Engineer: The target is a DUF2188 domain-containing protein from Saccharopolyspora: MSVLHVVPAERIGDGWKVVGADAAERRVPCQADAVEDACLELRYEGGEVVIHDLRGRVRDKRTVRPG

The starting antibody Fv, with heavy (H:) and light (L:) chains each numbered sequentially, is: VH: QVQLQESGPGLVKPSETLSLTCTVSGGSSLRLVVEVGWIRQPPGKGLEWIGSIDLIGNTDYNPSLKSRVTISVDTSKNQFSLKMNSMTAADTAVYYCARNHLGRIPGHLFGVIVWIDYWGQGTLVTVSS VL: QSALTQPPSVSGAPGQRVAISCTGSSANIGADNAAHWYQQLPRTAPKLLIYGNNKRASGVPDRFSGSQSGTSASLVITGLQPEDEADYFCQSEDSNTNSTVFGTGTKVTVL

Predicted complex (target, then binder):
Amino acid sequence: MSVLHVVPAERIGDGWKVVGADAAERRVPCQADAVEDACLELRYEGGEVVIHDLRGRVRDKRTVRPG
Amino acid sequence: QVQLQESGPGLVKPSETLSLTCTVSGGSSLRLVVEVGWIRQPPGKGLEWIGSIDLIGNTDYNPSLKSRVTISVDTSKNQFSLKMNSMTAADTAVYYCARNHLGRIPGHLFGVIVWIDYWGQGTLVTVSS
Amino acid sequence: QSALTQPPSVSGAPGQRVAISCTGSSANIGADNAAHWYQQLPRTAPKLLIYGNNKRASGVPDRFSGSQSGTSASLVITGLQPEDEADYFCQSEDSNTNSTVFGTGTKVTVL
């Protein structure tokens, strides 16, 4: 099943990004927006969003139901 | 630069709850404060880490203290708070808040190292009847 | 939580070299977590001295240097000066408990 990761951008303080998505190179300043983007990406197929903290550790997982 | 200042009561009775606030300032550098830790030092003794919190609200706690410690953040006020329940004489110490810096390790694919680059001046908390 | 082990004290005459060891375990320094060092002058807060094993903080003289090997780190002070008399603490992260761990502290005395 599809898995997307919400991780901090390459430099600390440069925002958040979604990894594992097709060509989603965009960074957003807020983690919550990145989580929303990841959930939206999975809205049809469903899957799991794995949420990392600023240190790269996994803190939460969200299950997205197929729509 | 970034400045941290602890505030709260200097005297706490046994069995009561310690409540401290760390206020962070620094003008344009304030946006770089993404994680704050709390550390204590009994008089004449070494440093003991209590816990830390990031701007999102994720916490880590010293396992030996975790059952009685709560760390929180109010980002609208740039304030970090420490509460520690069931204080005893063994908890008498200088309490510091400090900024954790997250940096990349050269040559690593990903991951960070974390060090403490700004310390508050500390506040003495005495537990006595 | 285990502390990193440091000698309780070291001493040297002005101009001499002193070294402070910081011994950890496979869960912290040996897990390739960096060691950091803090200087604490009497009745003051600690101040960052060395970070990332061997990088000097801003304003720290080059007579201070750090290194790491295996499960241990070392702080070296060359050209020892009277103002170096202080307590020194190492610090790392423990990968098993996701905790910050400090060393037991070393008092440097300048003779």
């Amino acid at each position: 099943m599809s898995v997307l990761h919400v991780v901090p951008a390459e430099r600390i303080g440069d925002g958040w990004k979604v990894v594992g998505a097709d060509a989603a190179e965009r960074r957003v300043p807020c983690q919550a927006d990145a989580v929303e983007d990841a959930c939206l990406e999975l809205r049809y197929e469903g899957g799991e969003v794995v949420i990392h903290d600023l240190r790269g550790r996994v803190r939460d997982k969200r299950t997205v139901r197929p729509g | 630069q970034v400045q941290l200042q602890e505030s709260g009561p200097g005297l706490v009775k046994p069995s009561e709850t310690l409540s401290l606030t760390c206020t962070v300032s620094g003008g344009s550098s304030l946006r770089l404060v993404v994680e704050v830790g709390w550390i204590r030092q009994p008089p004449g003794k070494g440093l003991e880490w209590i816990g830390s919190i990031d701007l999102i609200g994720n916490t880590d706690y010293n396992p030996s203290l975790k059952s009685r410690v709560t760390i929180s953040v109010d980002t609208s006020k740039n304030q970090f708070s420490l509460k520690m329940n069931s204080m005893t004489a063994a908890d008498t110490a200088v309490y510091y808040c400090a900024r954790n810096h997250l940096g990349r390790i050269p040559g690593h694919l990903f991951g960070v190292i974390v060090w403490i680059d700004y310390w508050g001046q500390g506040t003495l908390v005495t537990v006595s009847s | 939580q285990s502390a990193l082990t440091q000698p309780p004290s070291v001493s040297g005459a002005p101009g001499q070299r002193v070294a402070i060891s910081c011994t950890g375990s496979s869960a912290n320094i040996g897990a390739d977590n960096a060691a950091h060092w803090y200087q604490q002058l009497p009745r003051t807060a600690p101040k960052l001295l060395i970070y990332g094993n061997n990088k000097r903080a801003s304003g720290v003289p080059d007579r201070f240097s750090g290194s790491q090997s295996g499960t241990s780190a070392s702080l070296v002070i060359t050209g020892l000066q009277p103002e170096d008399e202080a307590d020194y603490f190492c610090q790392s992260e423990d990968s098993n408990t996701n905790s910050t761990v400090f060393g037991t502290g070393t008092k440097v005395t300048v003779l």

Analyst: However plausible, the structures and binding effects here are computed, not measured.

Engineer: What happens with H:E35->D, H:I56->N and H:N58->Y?

Analyst: H:E35 forms a salt bridge with target R55, H:I56 rests against target W16 and Q31, and H:N58 against target R59. The combination is predicted to improve binding and becomes the current lead. H:D35 keeps the bridge, H:N56 only grazes its neighbours, and H:Y58 lies across target Q31, D53 and R59, hydrogen-bonding to Q31. That broader contact may help, though no replacement is isolated.

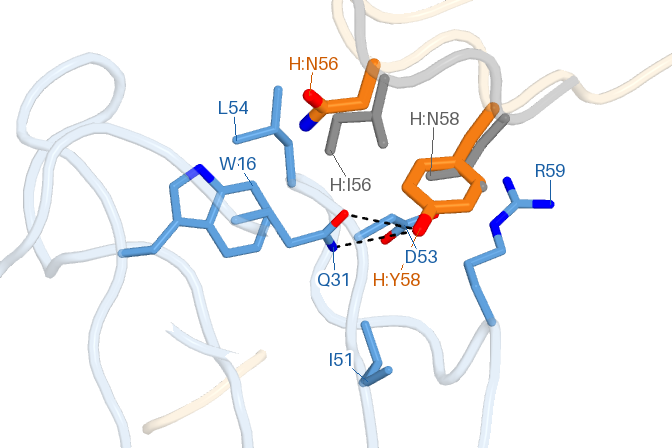
H:N58->Y and H:I56->N near target W16, Q31, D53 and R59, with old side chains gray, new ones orange and target residues blue. Throughout, dashed lines are the polar contacts of just the one model drawn; the text counts only contacts that most of the models share.

Engineer: How about H:D54->E with H:N56->D?

Analyst: H:D54 touches target L54, close to the like-charged target D53, while H:N56 brushes target W16 and Q31. Predicted binding is sharply reduced. No reliable pose emerges, so harm from adding negative charge in this region is only a guess.

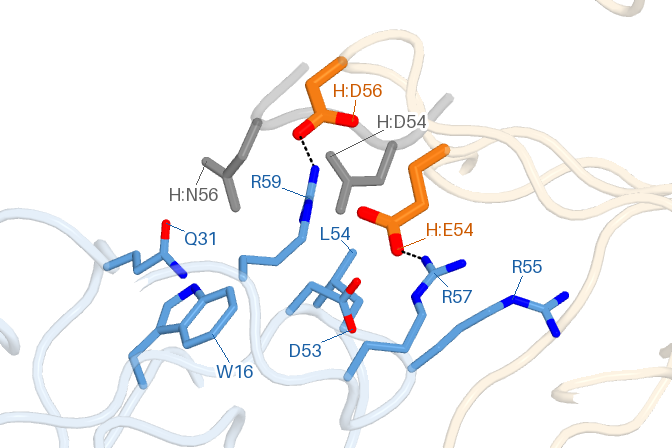
H:D54->E and H:N56->D near target W16, Q31, D53 and L54.

Engineer: And H:V33->L, H:Y58->D and H:I113->D?

Analyst: Only H:Y58 has steady contacts, with target Q31, D53 and R59. This round is predicted to impair binding severely. The pose is uncertain, but a short aspartate probably cannot cover the surface that the ring does.

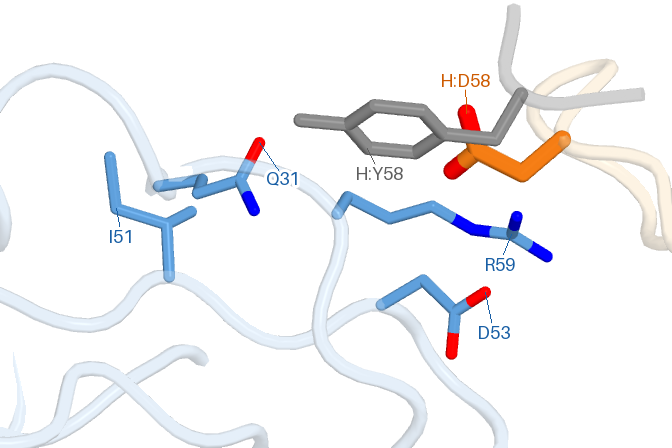
H:Y58->D near target Q31, D53 and R59.

Engineer: What about H:Y58->L with H:L109->F?

Analyst: H:Y58 supplies its ring and its hydrogen bond to target Q31; H:L109 has no consistent partner. Predicted binding is greatly reduced, with no dependable pose. Leucine is hydrophobic but lacks both ring and hydroxyl, which may matter here.

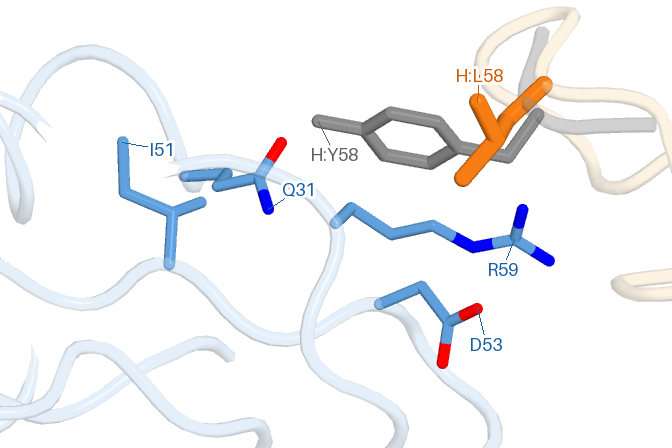
H:Y58->L beside target Q31, D53 and R59.

Engineer: Suppose we pair H:Y58->F with H:V114->I?

Analyst: H:Y58 bonds to target Q31, and H:V114 sits against target R55. The pair is predicted to impair binding heavily, and its placement is unresolved. The missing hydroxyl or extra bulk beside the arginine could be responsible.

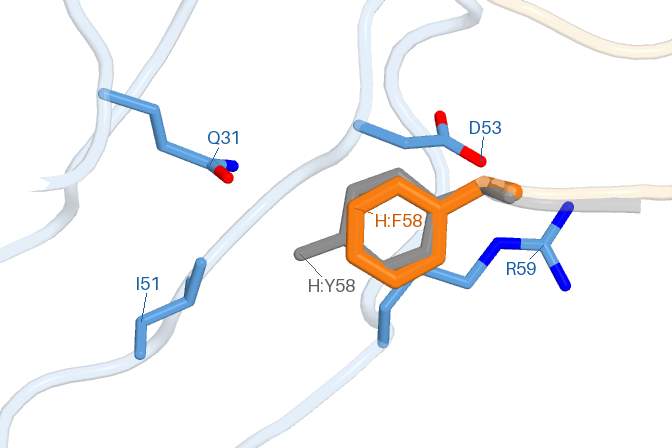
H:Y58->F near target Q31, D53 and R59.

Engineer: What do H:N56->D and H:V112->P do?

Analyst: H:N56 lightly touches target W16 and Q31, and H:V112 leans on target R55. Predicted binding is much reduced, without a trustworthy pose. Both rounds containing H:D56 fare badly, casting suspicion on it, though proline could also distort the third heavy-chain loop.

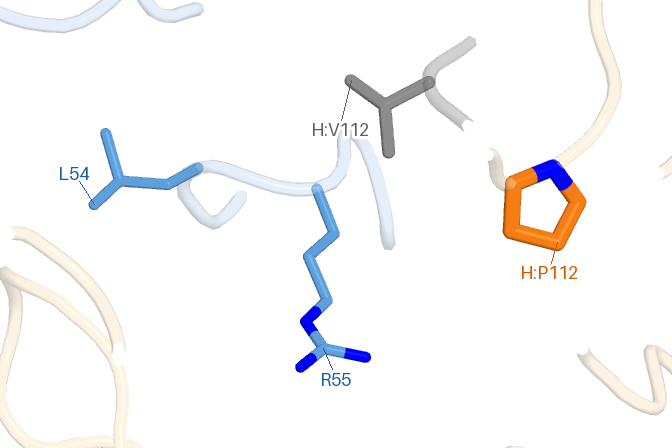
H:V112->P laid onto the earlier design's pose, near target L54 and R55.

Engineer: How does H:D35->Q fare with L:E93->N?

Analyst: Both original acids form salt bridges with target R55. These replacements are predicted to impair binding drastically. The new contacts are uncertain, but neutral amides would leave the arginine without either countercharge.

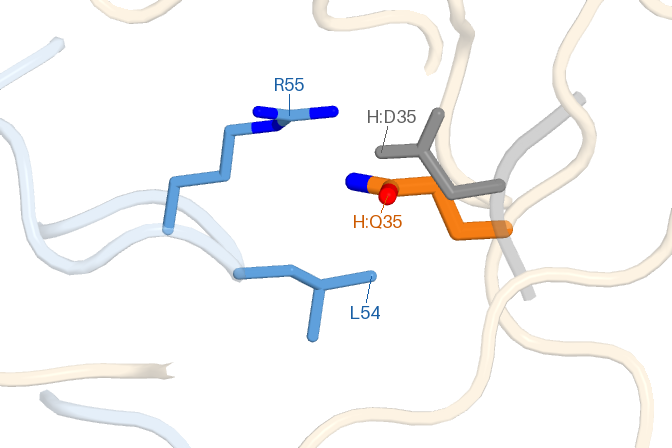
H:D35->Q near target L54 and R55.

Engineer: What follows from H:D54->E with H:R104->K?

Analyst: H:D54 meets target L54. H:R104 lies against target P8 and E10 and hydrogen-bonds to the target backbone at A9, E10 and L54. Predicted binding is improved, and both replacements join the current lead. H:K104 retains only the contact with target E10, while H:E54 touches target D53 and L54 and bonds to the latter's backbone. Glutamate's reach may outweigh the nearby like charge, though lysine could contribute. This also points toward H:D56 as the earlier problem.

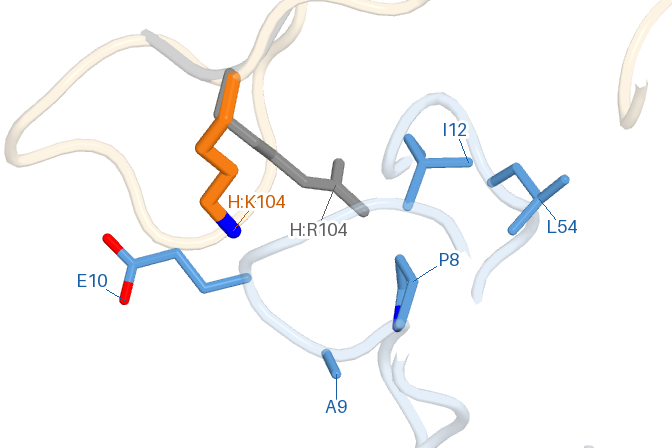
H:R104->K near target P8, A9, E10 and L54.

Engineer: From there, what about H:D35->E, H:N100->Y and H:L102->M?

Analyst: H:D35 pairs with target R55, H:N100 grazes it, and H:L102 nestles against target I12, L54 and R55. The trio is predicted to impair binding. H:E35 and H:Y100 behave like their predecessors, but H:M102 contacts only target L54, and H:S52 loses a hydrogen bond to target R55. Branched leucine may fit this patch better than flexible methionine.

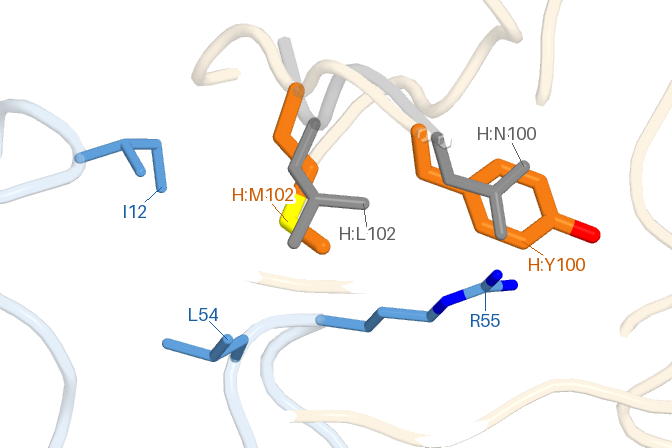
H:L102->M and H:N100->Y near target I12, L54 and R55.

Engineer: And H:R31->Y, H:D60->N and H:L109->K?

Analyst: H:R31 skims target I12 and G13, H:L109 now brushes target V19, and H:D60 forms salt bridges with target R57 and R59. Here predicted binding is reduced. H:Y31 settles against target G13, H:K109 has no stable contact, and H:N60 makes hydrogen bonds in place of the bridges. H:F110 also loses touch with target G56, and L:E93 its bridge to target R55. Weaker charge pairing is a plausible cause.

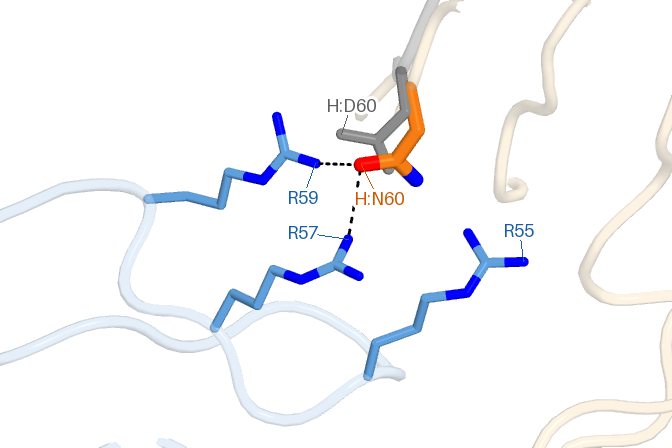
H:D60->N near target R55, R57 and R59.

Engineer: What if H:Y58->F comes with H:V114->L?

Analyst: H:Y58 spans target Q31, D53 and R59, and H:V114 adjoins target R55. Predicted binding is steeply reduced. H:L114 keeps its contact, while H:F58 stays on target D53 and R59 but loses Q31 entirely. That suggests the hydroxyl matters, although both phenylalanine rounds also alter H:V114.

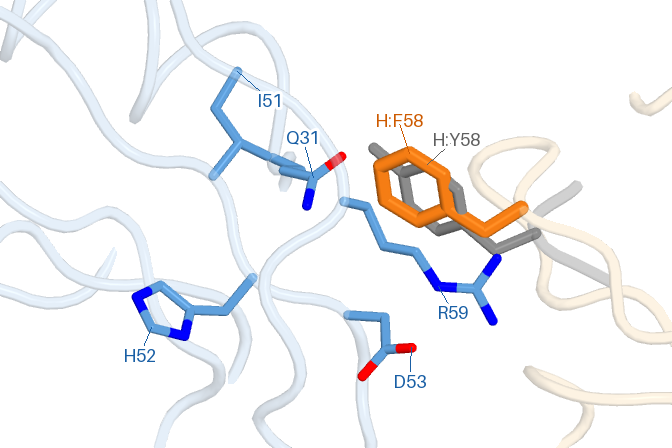
H:Y58->F among target Q31, I51, D53 and R59.

Engineer: On the light chain, how about L:N96->S with L:N98->D?

Analyst: L:N96 has no regular partner, while L:N98 touches and hydrogen-bonds to target R57. Predicted binding is essentially unchanged, so the current lead stays. L:S96 remains unengaged, and L:D98 forms a salt bridge with target R57. The cost of stripping water from the acid may cancel that gain.

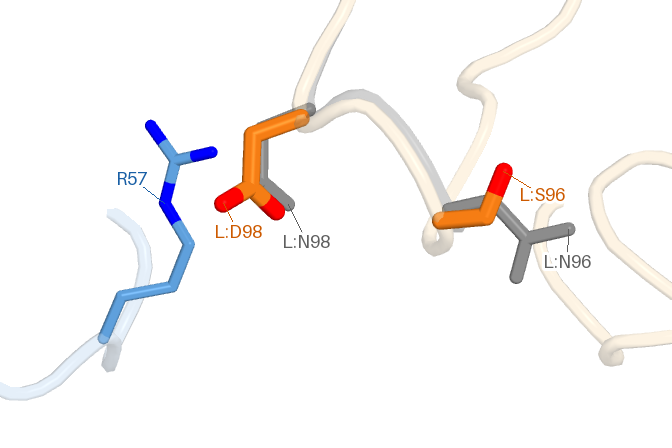
L:N98->D and L:N96->S with target R57.

Engineer: What comes of H:E54->G and H:L102->V?

Analyst: H:E54 contacts target D53 and L54, and H:L102 covers target I12, L54 and R55. Shortening both is predicted to impair binding profoundly. There is no reliable pose to inspect, but smaller side chains could leave target L54 poorly enclosed, and glycine may loosen its loop.

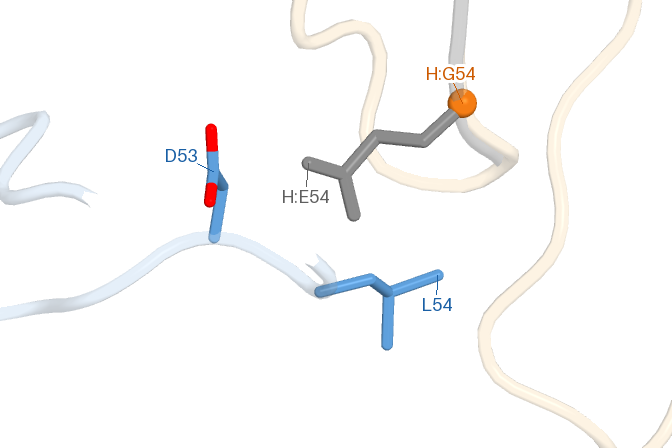
H:E54->G laid onto the earlier design's pose, near target D53 and L54.

Engineer: And H:L30->I with H:G103->E?

Analyst: Neither original residue contacts the target consistently. Together the replacements are predicted to improve binding, and they enter the current lead. H:I30 remains unengaged, and H:E103 merely grazes target I12, so their own contacts explain little. Elsewhere, H:N56 gains a hydrogen bond to target Q31, and H:K104 meets target P8 and bonds to its backbone. Meanwhile, H:V34 loses contact with target I12, and target R55 loses its hydrogen bond to H:S52 and its bridge to L:E93. The benefit may come from the loops resettling.

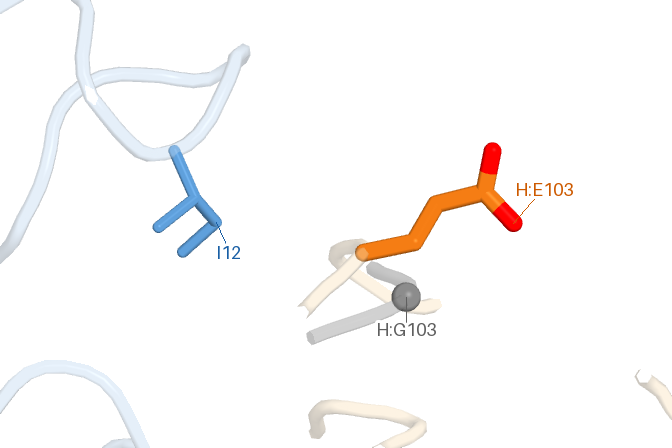
H:G103->E beside target I12.

Engineer: What about H:Y58->W with H:L102->W?

Analyst: H:Y58 bonds to target Q31 and covers target D53 and R59, while H:L102 meets target I12, L54 and R55. Predicted binding is strongly reduced. H:W58 adds target I51 but loses the hydrogen bond. H:W102 reaches target P8, R11 and the A9 backbone while giving up R55. Other contacts shift both ways: H:H101 gains target I12, for example, while H:N56 no longer rests on target Q31, nor H:F110 on target G56. The bulky rings probably disturb the surrounding fit.

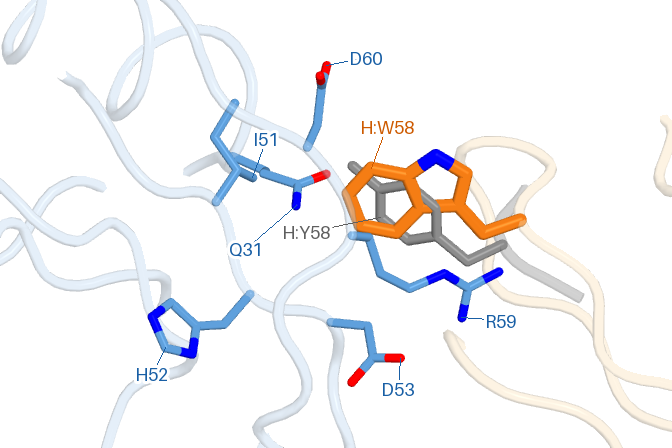
H:Y58->W near target Q31, I51, D53 and R59.

Engineer: Which design is best overall?

Analyst: It carries H:L30->I, H:E35->D, H:D54->E, H:I56->N, H:N58->Y, H:G103->E and H:R104->K. Predicted binding is greatly improved over the start, with moderate confidence in the modelled interface. Its sequence is: VH: QVQLQESGPGLVKPSETLSLTCTVSGGSSIRLVVDVGWIRQPPGKGLEWIGSIELNGYTDYNPSLKSRVTISVDTSKNQFSLKMNSMTAADTAVYYCARNHLEKIPGHLFGVIVWIDYWGQGTLVTVSS VL: QSALTQPPSVSGAPGQRVAISCTGSSANIGADNAAHWYQQLPRTAPKLLIYGNNKRASGVPDRFSGSQSGTSASLVITGLQPEDEADYFCQSEDSNTNSTVFGTGTKVTVL

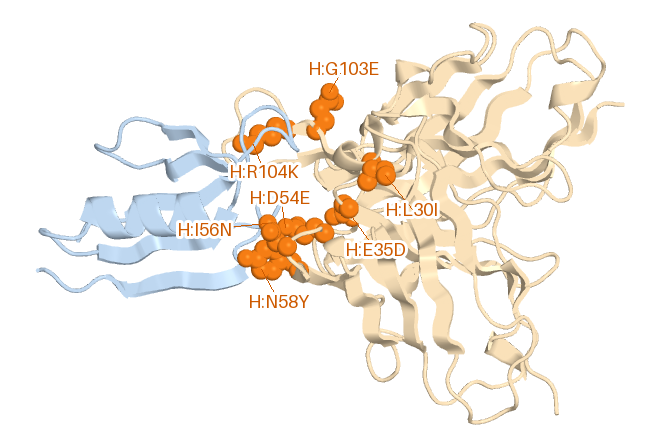
The whole final complex, with the target pale blue, the binder pale orange and side chains that differ from the start as orange spheres.

Engineer: What does this target want from a binder?

Analyst: Every round combines replacements, so individual preferences are inferences. The predictions favor acids facing the target's arginines: H:D35 at R55, and H:D60 at R57 and R59. Neutral L:N98 appears sufficient beside target R57.

They also favor tyrosine at H:58, with its ring against target D53 and R59 and a hydrogen bond to target Q31, supported by neutral H:N56. Moderately sized hydrophobic residues suit the patch around target I12, L54 and R55, with H:L102 touching all three and H:V34, H:V112 and H:V114 alongside. H:E54 and H:K104 reach the target backbone at L54 and P8, respectively. H:F110 covers target H5, V7, H52 and G56, though no alternative is tested there.

The predictions argue against neutralizing the acids that face arginines, placing aspartate at H:56 or proline at H:112, replacing H:Y58 even with another aromatic, and reshaping H:L102 or H:V114.